The target is an SRPBCC family protein from Pseudomonadota.

Target sequence: MRKFKRGHAEVRGVVDASAEQVWELLTDWAGLLRWWVKPGEGGRPGPDLASVELEGDPHNVPRTRVVRHVTGSVVDETLLVQNDETRRIYYNMVFRPNPGGAVLRSEFENYLATTTVDTLPDGKTLMTFKAEFDIVESADLDLMRSLIERTWTDAILQGFRRYFANAKTS

Starting minibinder: EDELDRAERELQEAIEANGNKPDAALIVRAVYIFFGAPADDDDEDVDEDSPLYKRVRRVIERRFGEEAAERFRQAVGFF

A model of the two together, with the target as the first chain:
Amino acid sequence: MRKFKRGHAEVRGVVDASAEQVWELLTDWAGLLRWWVKPGEGGRPGPDLASVELEGDPHNVPRTRVVRHVTGSVVDETLLVQNDETRRIYYNMVFRPNPGGAVLRSEFENYLATTTVDTLPDGKTLMTFKAEFDIVESADLDLMRSLIERTWTDAILQGFRRYFANAKTS
Amino acid sequence: EDELDRAERELQEAIEANGNKPDAALIVRAVYIFFGAPADDDDEDVDEDSPLYKRVRRVIERRFGEEAAERFRQAVGFF
């Protein structure tokens, strides 16, 4: 039996848009490329995305987005829970087997992410990104947390900020 | 300038800017350099066998040892 340890990550940030607007963008599950910040534009420290496609009925819960990287790796991200009253989602992330041998992926399991969207007193939105996951005991937990948190900060939170900043100028 | 030489130069600059410490921040920057290098014709299956990967790993290993190089391998493999 392999020994695992529990990891967690969290990022919070303010977006200058209403919670309703942020929620619509967040829950457009296959629409990730509407806001994603590319690595060449200061996005996450990782490969760029080649495509994001929805699998199955776009209105179902659960529903899966198939995220393909330019490197050929593929991750399935399944929206498991969408609570429109509390503006909270839960989703997982499962990497497909990669013949190129991403050893770290085999050491990383049971990733569960939560994103919440809350209205602030000034009408702006607080986005909170959290995740829990299992990683093999020999793996570098602090590094994995850093990679996850940099992705949320540089590609996702900044993506939402940029999206709504651009919307104001149109 | 050769893509590999540019990546090595950028990594050496990042090492100095990071105070010559093989901490998580440096390893994340190395991952950025590896994945953010200009597209070339060997990008269709970027992995641990690529010349770019080997060059970046070698710089880290020579400067900070095998433990830091293993951290870089793990970080690249996350994606």
């Amino acid at each position: 039996m392999r020994k695992f340890k529990r990891g967690h990550a969290e990022v919070r940030g303010v977006v200058d848009a209403s919670a309703e607007q942020v929620w619509e963008l967040l829950t457009d599950w296959a629409g990730l490329l509407r806001w994603w910040v590319k690595p060449g534009e200061g996005g996450r420290p990782g490969p760029d995305l080649a495509s994001v496609e929805l699998e199955g009925d776009p209105h179902n819960v659960p529903r899966t987005r198939v995220v393909r990287h330019v490197t050929g790796s593929v991750v399935d991200e399944t929206l498991l829970v969408q609570n429109d009253e509390t503006r909270r989602i839960y989703y997982n992330m499962v990497f497909r087997p990669n013949p190129g041998g991403a050893v770290l992926r085999s050491e990383f399991e049971n990733y569960l992410a939560t994103t919440t969207v809350d209205t602030l007193p000034d009408g702006k939105t607080l986005m909170t990104f959290k995740a829990e996951f299992d990683i093999v005991e020999s793996a570098d937990l602090d590094l994995m947390r850093s990679l996850i948190e940099r992705t949320w900060t540089d590609a996702i939170l900044q993506g939402f900020r940029r999206y709504f900043a651009n919307a104001k100028t149109s | 300038e050769d893509e590999l030489d540019r990546a090595e130069r950028e990594l050496q600059e990042a090492i100095e800017a990071n105070g010559n410490k093989p901490d998580a921040a440096l390893i994340v920057r190395a991952v950025y350099i590896f994945f953010g290098a200009p597209a070339d014709d060997d990008d269709e299956d970027v992995d641990e066998d690529s010349p770019l990967y080997k060059r970046v790993r070698r710089v880290i290993e020579r400067r900070f040892g095998e433990e830091a190089a293993e951290r870089f391998r793990q970080a690249v493999g996350f994606f």

Every structure and binding outcome described here is computed, not measured.

Indicate whether the binder mutations F35→V/F79→Q are predicted to raise, lower or preserve binding relative to the reference, the best design so far (initially the starting one).

Result: They lower predicted binding. In the reference, F35 in helix 2 rests against target G46 and P47, while the terminal F79 covers the target's R44–P47 loop and L147. The candidate cannot be placed reliably. Losing aromatic surface is a likely cause, though the two mutations cannot be separated.

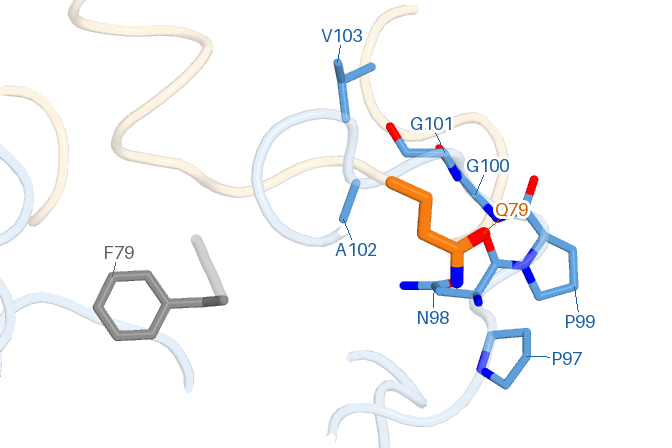
F79→Q laid onto the reference pose near target P97–V103, with the old side chain gray, the new one orange and target residues blue. Throughout, dashed lines are the polar contacts of just the one model drawn; the text goes by what most predictions agree on, which may be fewer bonds.

Consider Y32→L/F78→E. Is it expected to raise, lower or preserve binding?

Result: It lowers predicted binding sharply, leaving no dependable pose. Y32 in helix 2 lies against target P45, and F78 in helix 4 nestles among target L104, F108, M144 and L147. A charge would suit that oily pocket poorly, but the loss of tyrosine may also contribute.

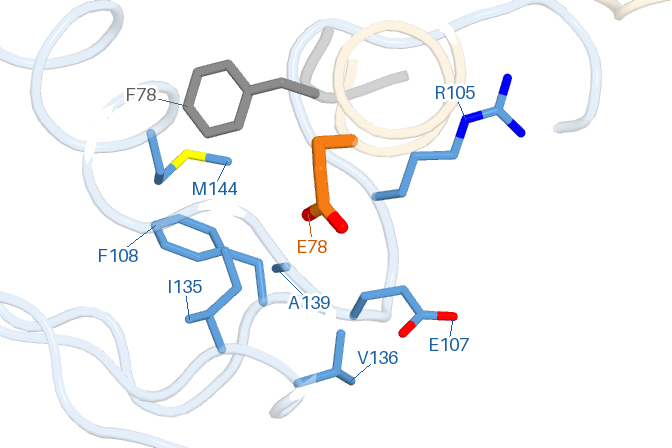
F78→E with target R105, F108 and M144.

Is the V28→L candidate predicted to bind better than, worse than or the same as the reference?

Result: About the same. V28 in helix 2 touches target P45, and the longer leucine also reaches L147. Contacts shift elsewhere, with helix 4 losing touch with target L104, so gains and losses may cancel. The reference stays.

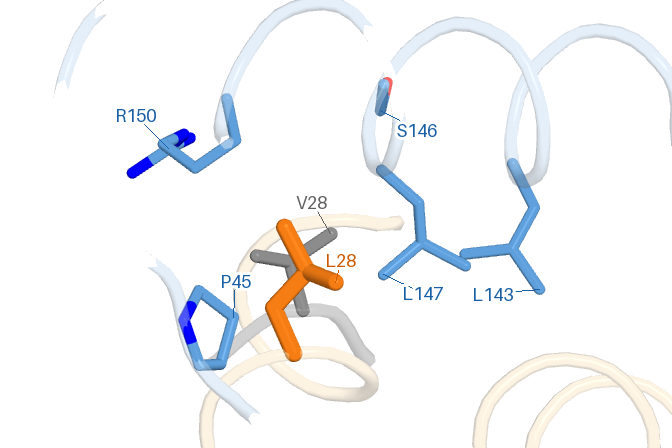
V28→L with target P45, L143 and L147.

Does E48→D strengthen or weaken the modelled complex?

Result: It does neither. This binder loop position has no lasting target contact as glutamate and only grazes target A102 and V103 as aspartate. Shortening a peripheral side chain while keeping its charge seems to matter little.

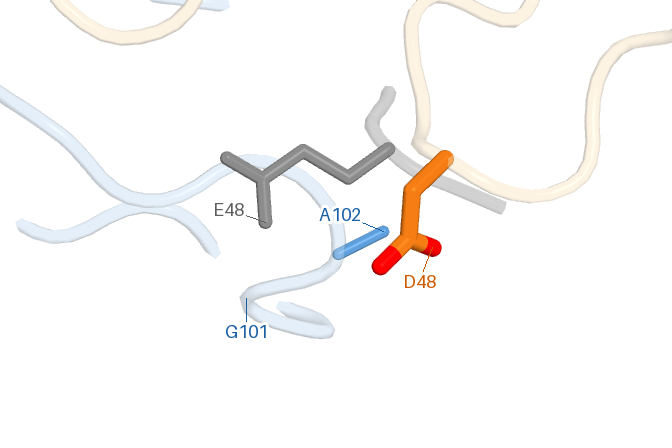
E48→D with target G101 and A102.

Would the Q74→M version be a better binder than the reference, as predicted?

Result: No, they are on par. Both side chains lean from helix 4 onto target L104. Binder G77 gains a backbone hydrogen bond with target A102, while F79 loses one to target R105, with no net benefit.

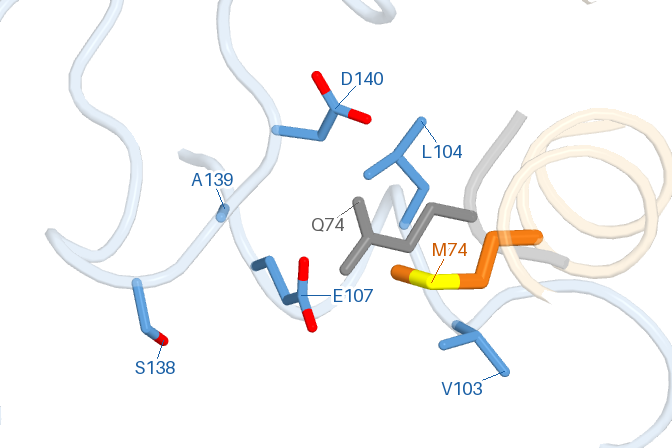
Q74→M with target V103, L104 and E107.

Indicate whether F79→R is predicted to raise, lower or preserve binding.

Result: It lowers it greatly, and the binder's position becomes uncertain. F79 lies between the target's proline-containing loop and L147, with its backbone hydrogen-bonded to target S73 and R105. Arginine has the same backbone, so this single mutation suggests that the nonpolar ring helps anchor the chain's end.

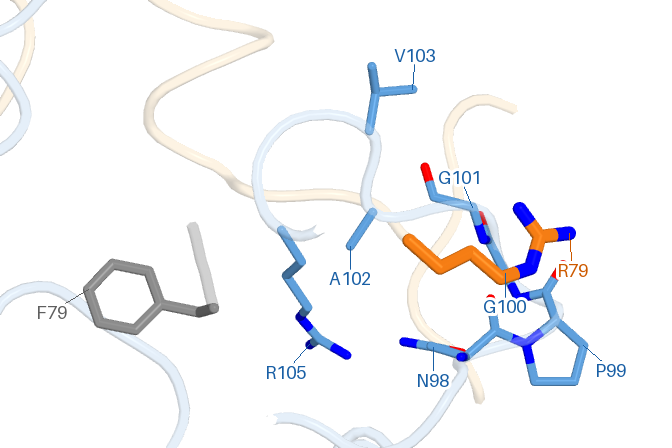
F79→R laid onto the reference pose near target G101, A102 and R105.

Consider V31→F. Is it expected to raise, lower or preserve binding?

Result: It lowers predicted binding. V31 in helix 2 meets target P45, whereas the candidate has no trustworthy placement. Both residues are hydrophobic, so the ring is probably too bulky here.

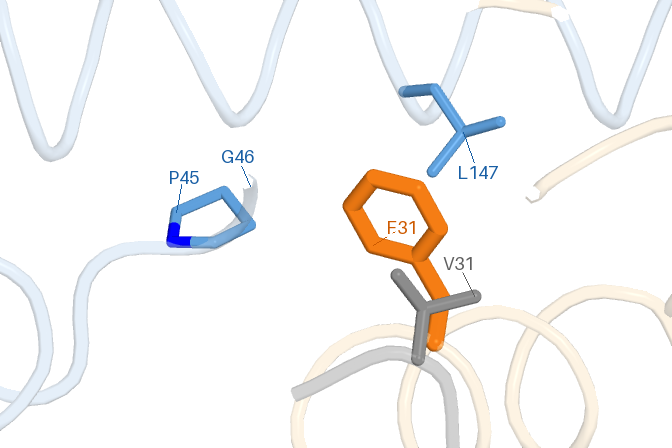
V31→F with target P45, G46 and L147.

Is the Q74→L candidate predicted to bind better, worse or the same?

Result: About the same. Leucine gives up glutamine's contact with target L104 and finds no steady replacement, while binder F78 gains a backbone hydrogen bond to target R105. The contact made by position 74 appears dispensable.

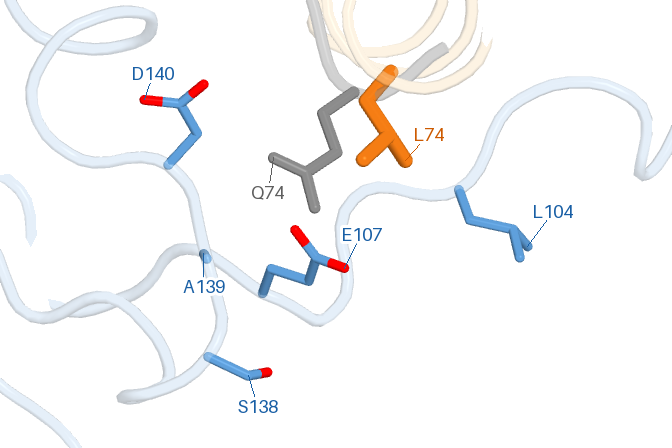
Q74→L with target L104, E107 and D140.

Does A75→G/F79→K strengthen or weaken the modelled complex?

Result: It weakens it severely, and no clear pose emerges. Glycine removes the helix 4 methyl group that touches target L143, and lysine replaces the terminal ring with a charge. The effect of F79→R makes lysine a plausible cause, without settling what glycine does.

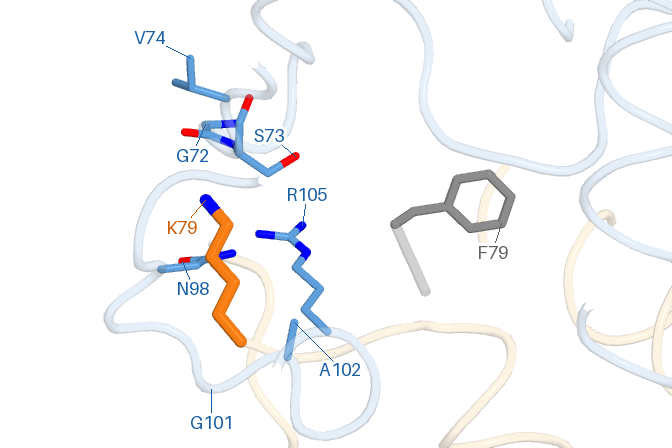
F79→K laid onto the reference pose near target S73, A102 and R105.

Is the R73→L/A75→D version predicted to be a better binder than the reference?

Result: No, it is a far poorer one in the prediction, with no reliable placement. Binder R73 in helix 4 has no steady target partner, but A75 faces target L143. An aspartate there could be costly to bury and might be repelled by target D140, though neither mutation is tested alone.

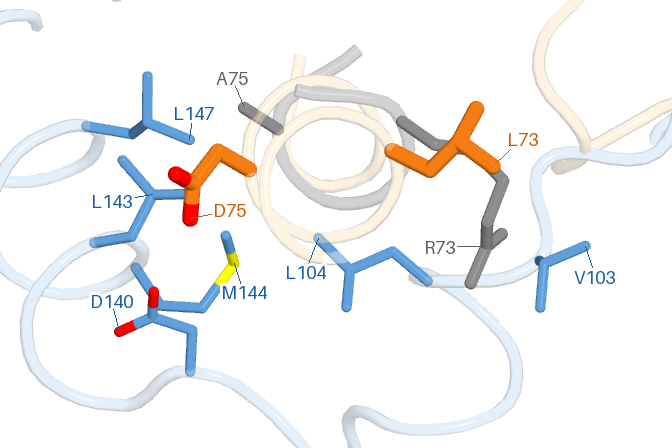
R73→L/A75→D laid onto the reference pose near target D140, L143 and M144.

Indicate whether E44→I/G77→A is predicted to raise, lower or preserve binding.

Result: It preserves it. Binder E44, in a loop, only brushes target V70 and T71, and isoleucine makes no lasting contact. At position 77 in helix 4, glycine and alanine both skim target A102 and R105. These light contacts fit the unchanged outcome, and neither mutation is kept.

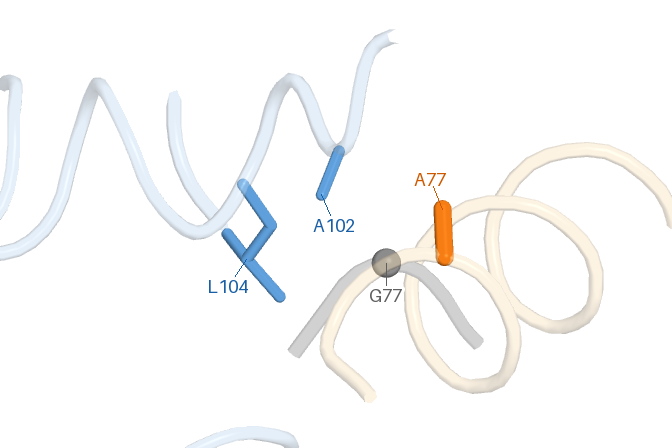
G77→A with target A102 and L104.

Consider Q74→F/F79→E. Is it expected to raise, lower or preserve binding?

Result: It lowers predicted binding steeply, and the pose is unresolved. Q74, beside target L104, has tolerated other replacements, so suspicion falls on exchanging the F79 ring for a charge. Crowding by the new phenylalanine remains possible.

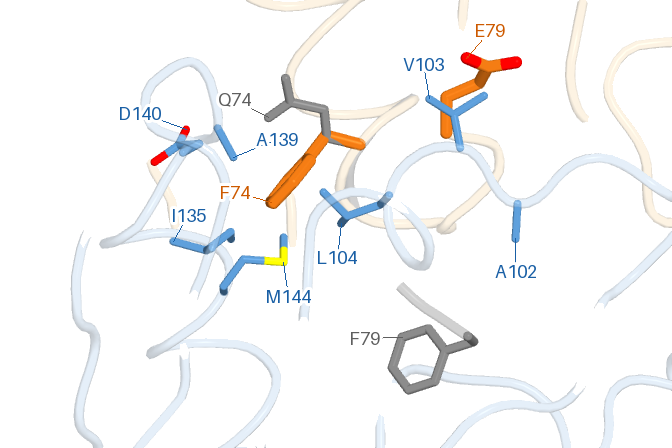
Q74→F/F79→E laid onto the reference pose near target V103, L104 and M144.

Is the R73→Y/A75→K candidate predicted to bind better, worse or the same?

Result: Far worse, with no credible pose. Position 73 has no steady target contact to lose, whereas lysine puts a long, charged chain where alanine meets target L143. With the aspartate candidate, this suggests that position 75 dislikes either charge, although both candidates also lose R73.

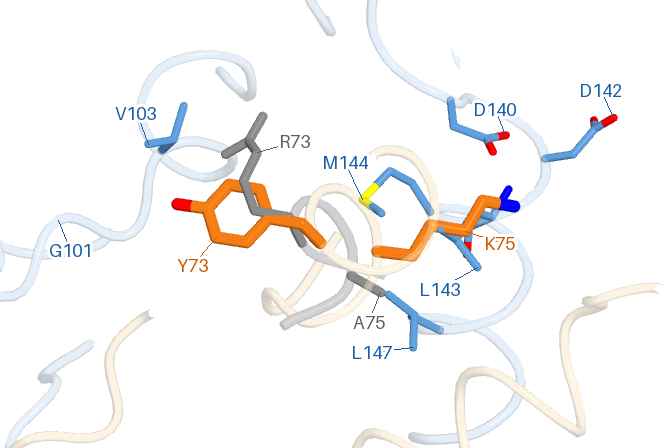
R73→Y/A75→K laid onto the reference pose near target D140, L143 and L147.

Does Y32→W strengthen or weaken the modelled complex?

Result: It strengthens it greatly, and this candidate becomes the reference. Tyrosine touches only target P45. Tryptophan spreads across target R44, P45 and G46 and reaches R150, T151 and D154 on a target helix, with hydrogen bonds to the R44 backbone and D154. The larger ring, which carries an NH donor, appears to bridge loop and helix. That evidently outweighs lost contacts elsewhere, such as binder V31's with target P45.

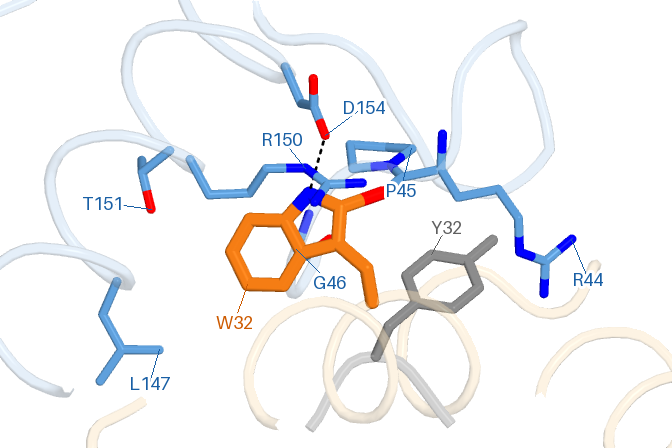
Y32→W with target R44–G46, R150, T151 and D154.

Would adding A75→G/G77→A give a better predicted binder than the reference?

Result: Yes, it is the better binder in the prediction, and both mutations are carried forward. Position 77 keeps the backbone hydrogen bond with target A102 present in the reference, and its new methyl group now rests on that residue. Glycine at 75 retains only a faint touch with target L143 and L147. Helix 4 may settle more comfortably, but the contacts do not fully explain the gain, and neither mutation can be credited alone.

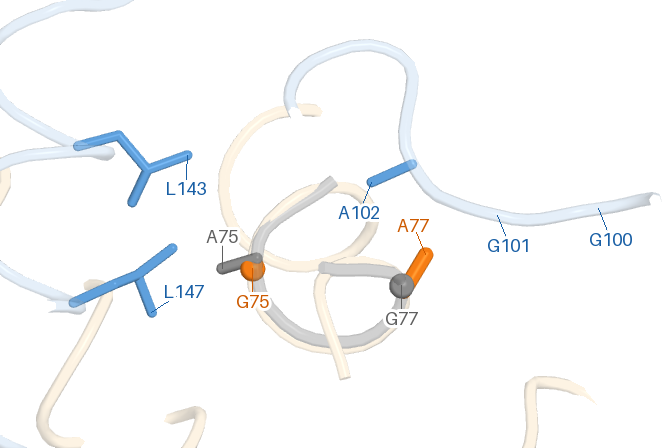
A75→G/G77→A with target A102, L143 and L147.

Indicate whether A24→D/A37→I is predicted to raise, lower or preserve binding.

Result: It lowers it drastically, leaving the pose in doubt. Binder A24 in helix 2 sits against target D142, so aspartate would bring like charges together. Binder A37, in a loop, only grazes target P39, but the added bulk of isoleucine could also matter.

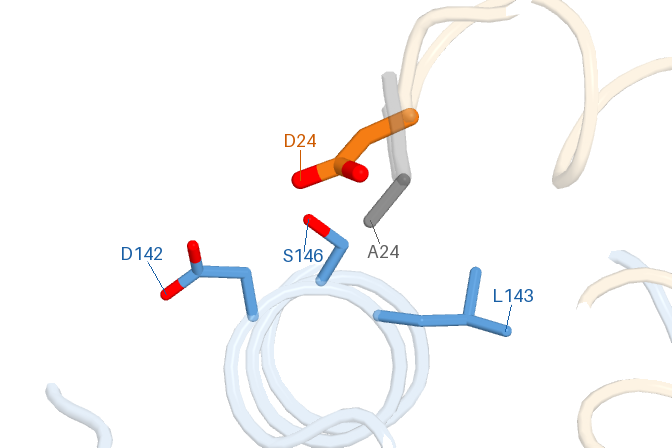
A24→D with target D142, L143 and S146.

Consider Q74→K. Is it expected to raise, lower or preserve binding?

Result: It preserves predicted binding, and the reference stays. Glutamine now hydrogen-bonds to the backbone of target V103. Lysine gives this up and just brushes target L143, while binder F78 gains contact with target F108. Position 74 again seems permissive.

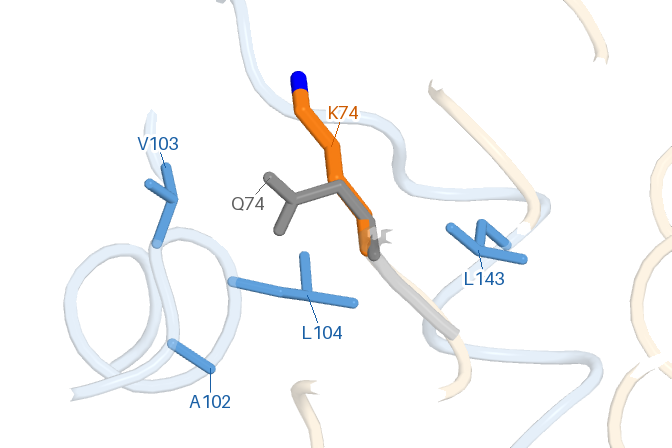
Q74→K with target V103, L104 and L143.

Is the A24→D/G75→A candidate predicted to bind better, worse or the same?

Result: Far worse. Aspartate leaves target D142 for L143 and ends up near the like charge of D140. The pose shifts, with binder V28 losing target S146 and L147. The restored alanine only skims target L143, M144 and L147. Since both A24→D candidates fare badly, repulsion is the likelier explanation, though undoing A75→G may contribute.

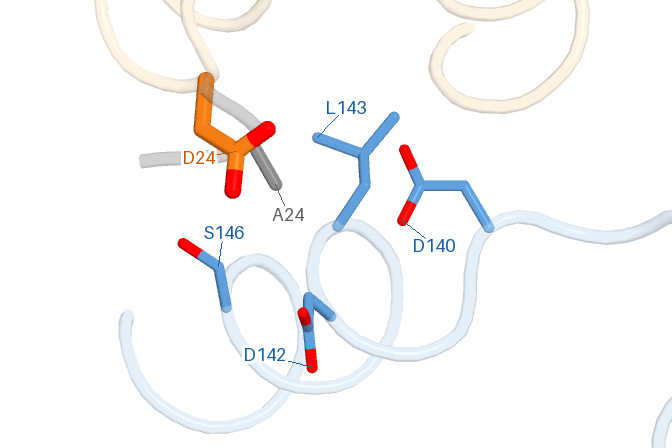
A24→D with target D140, D142 and L143.

The best design overall carries Y32→W/A75→G/G77→A. It is predicted to bind far better than the starting design, with a confidently modelled interface.

Final sequence: EDELDRAERELQEAIEANGNKPDAALIVRAVWIFFGAPADDDDEDVDEDSPLYKRVRRVIERRFGEEAAERFRQGVAFF

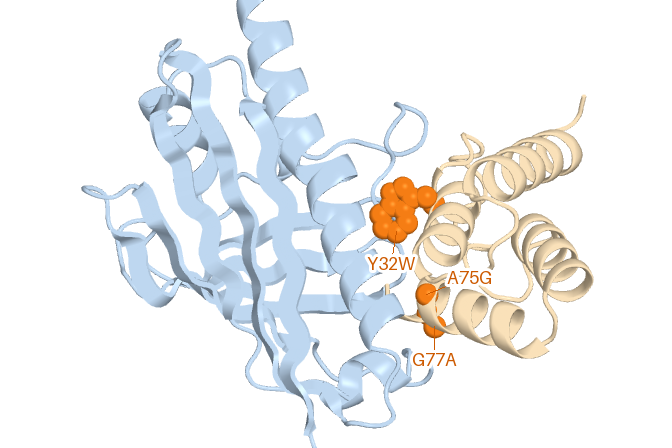
The final complex, with the target pale blue, the binder pale orange and the side chains that differ from the start as orange spheres.

For this target, the predictions favor an interface carried by aromatic side chains. Binder position 32 does best with tryptophan, linking the target's R44–G46 loop to the helix bearing D154. Phenylalanine suits position 79, against target P47 and L147, where its backbone also forms hydrogen bonds. F78 fills the pocket lined by target F95, L104, M144 and L147, and F35 covers target G46, P47 and T71, although both were changed only alongside other mutations.

Around these rings, the predictions favor small residues: alanine at 24, valine rather than phenylalanine at 31, and glycine at 75 paired with alanine at 77. Binder R71 keeps a salt bridge with target D140, while positions 28, 48 and 74 tolerate some variation. The changes to avoid are a charge at 79, extra bulk at 31 and, on evidence from paired mutations, a charge at 75 or 78 or an acid at 24 beside target D140 and D142.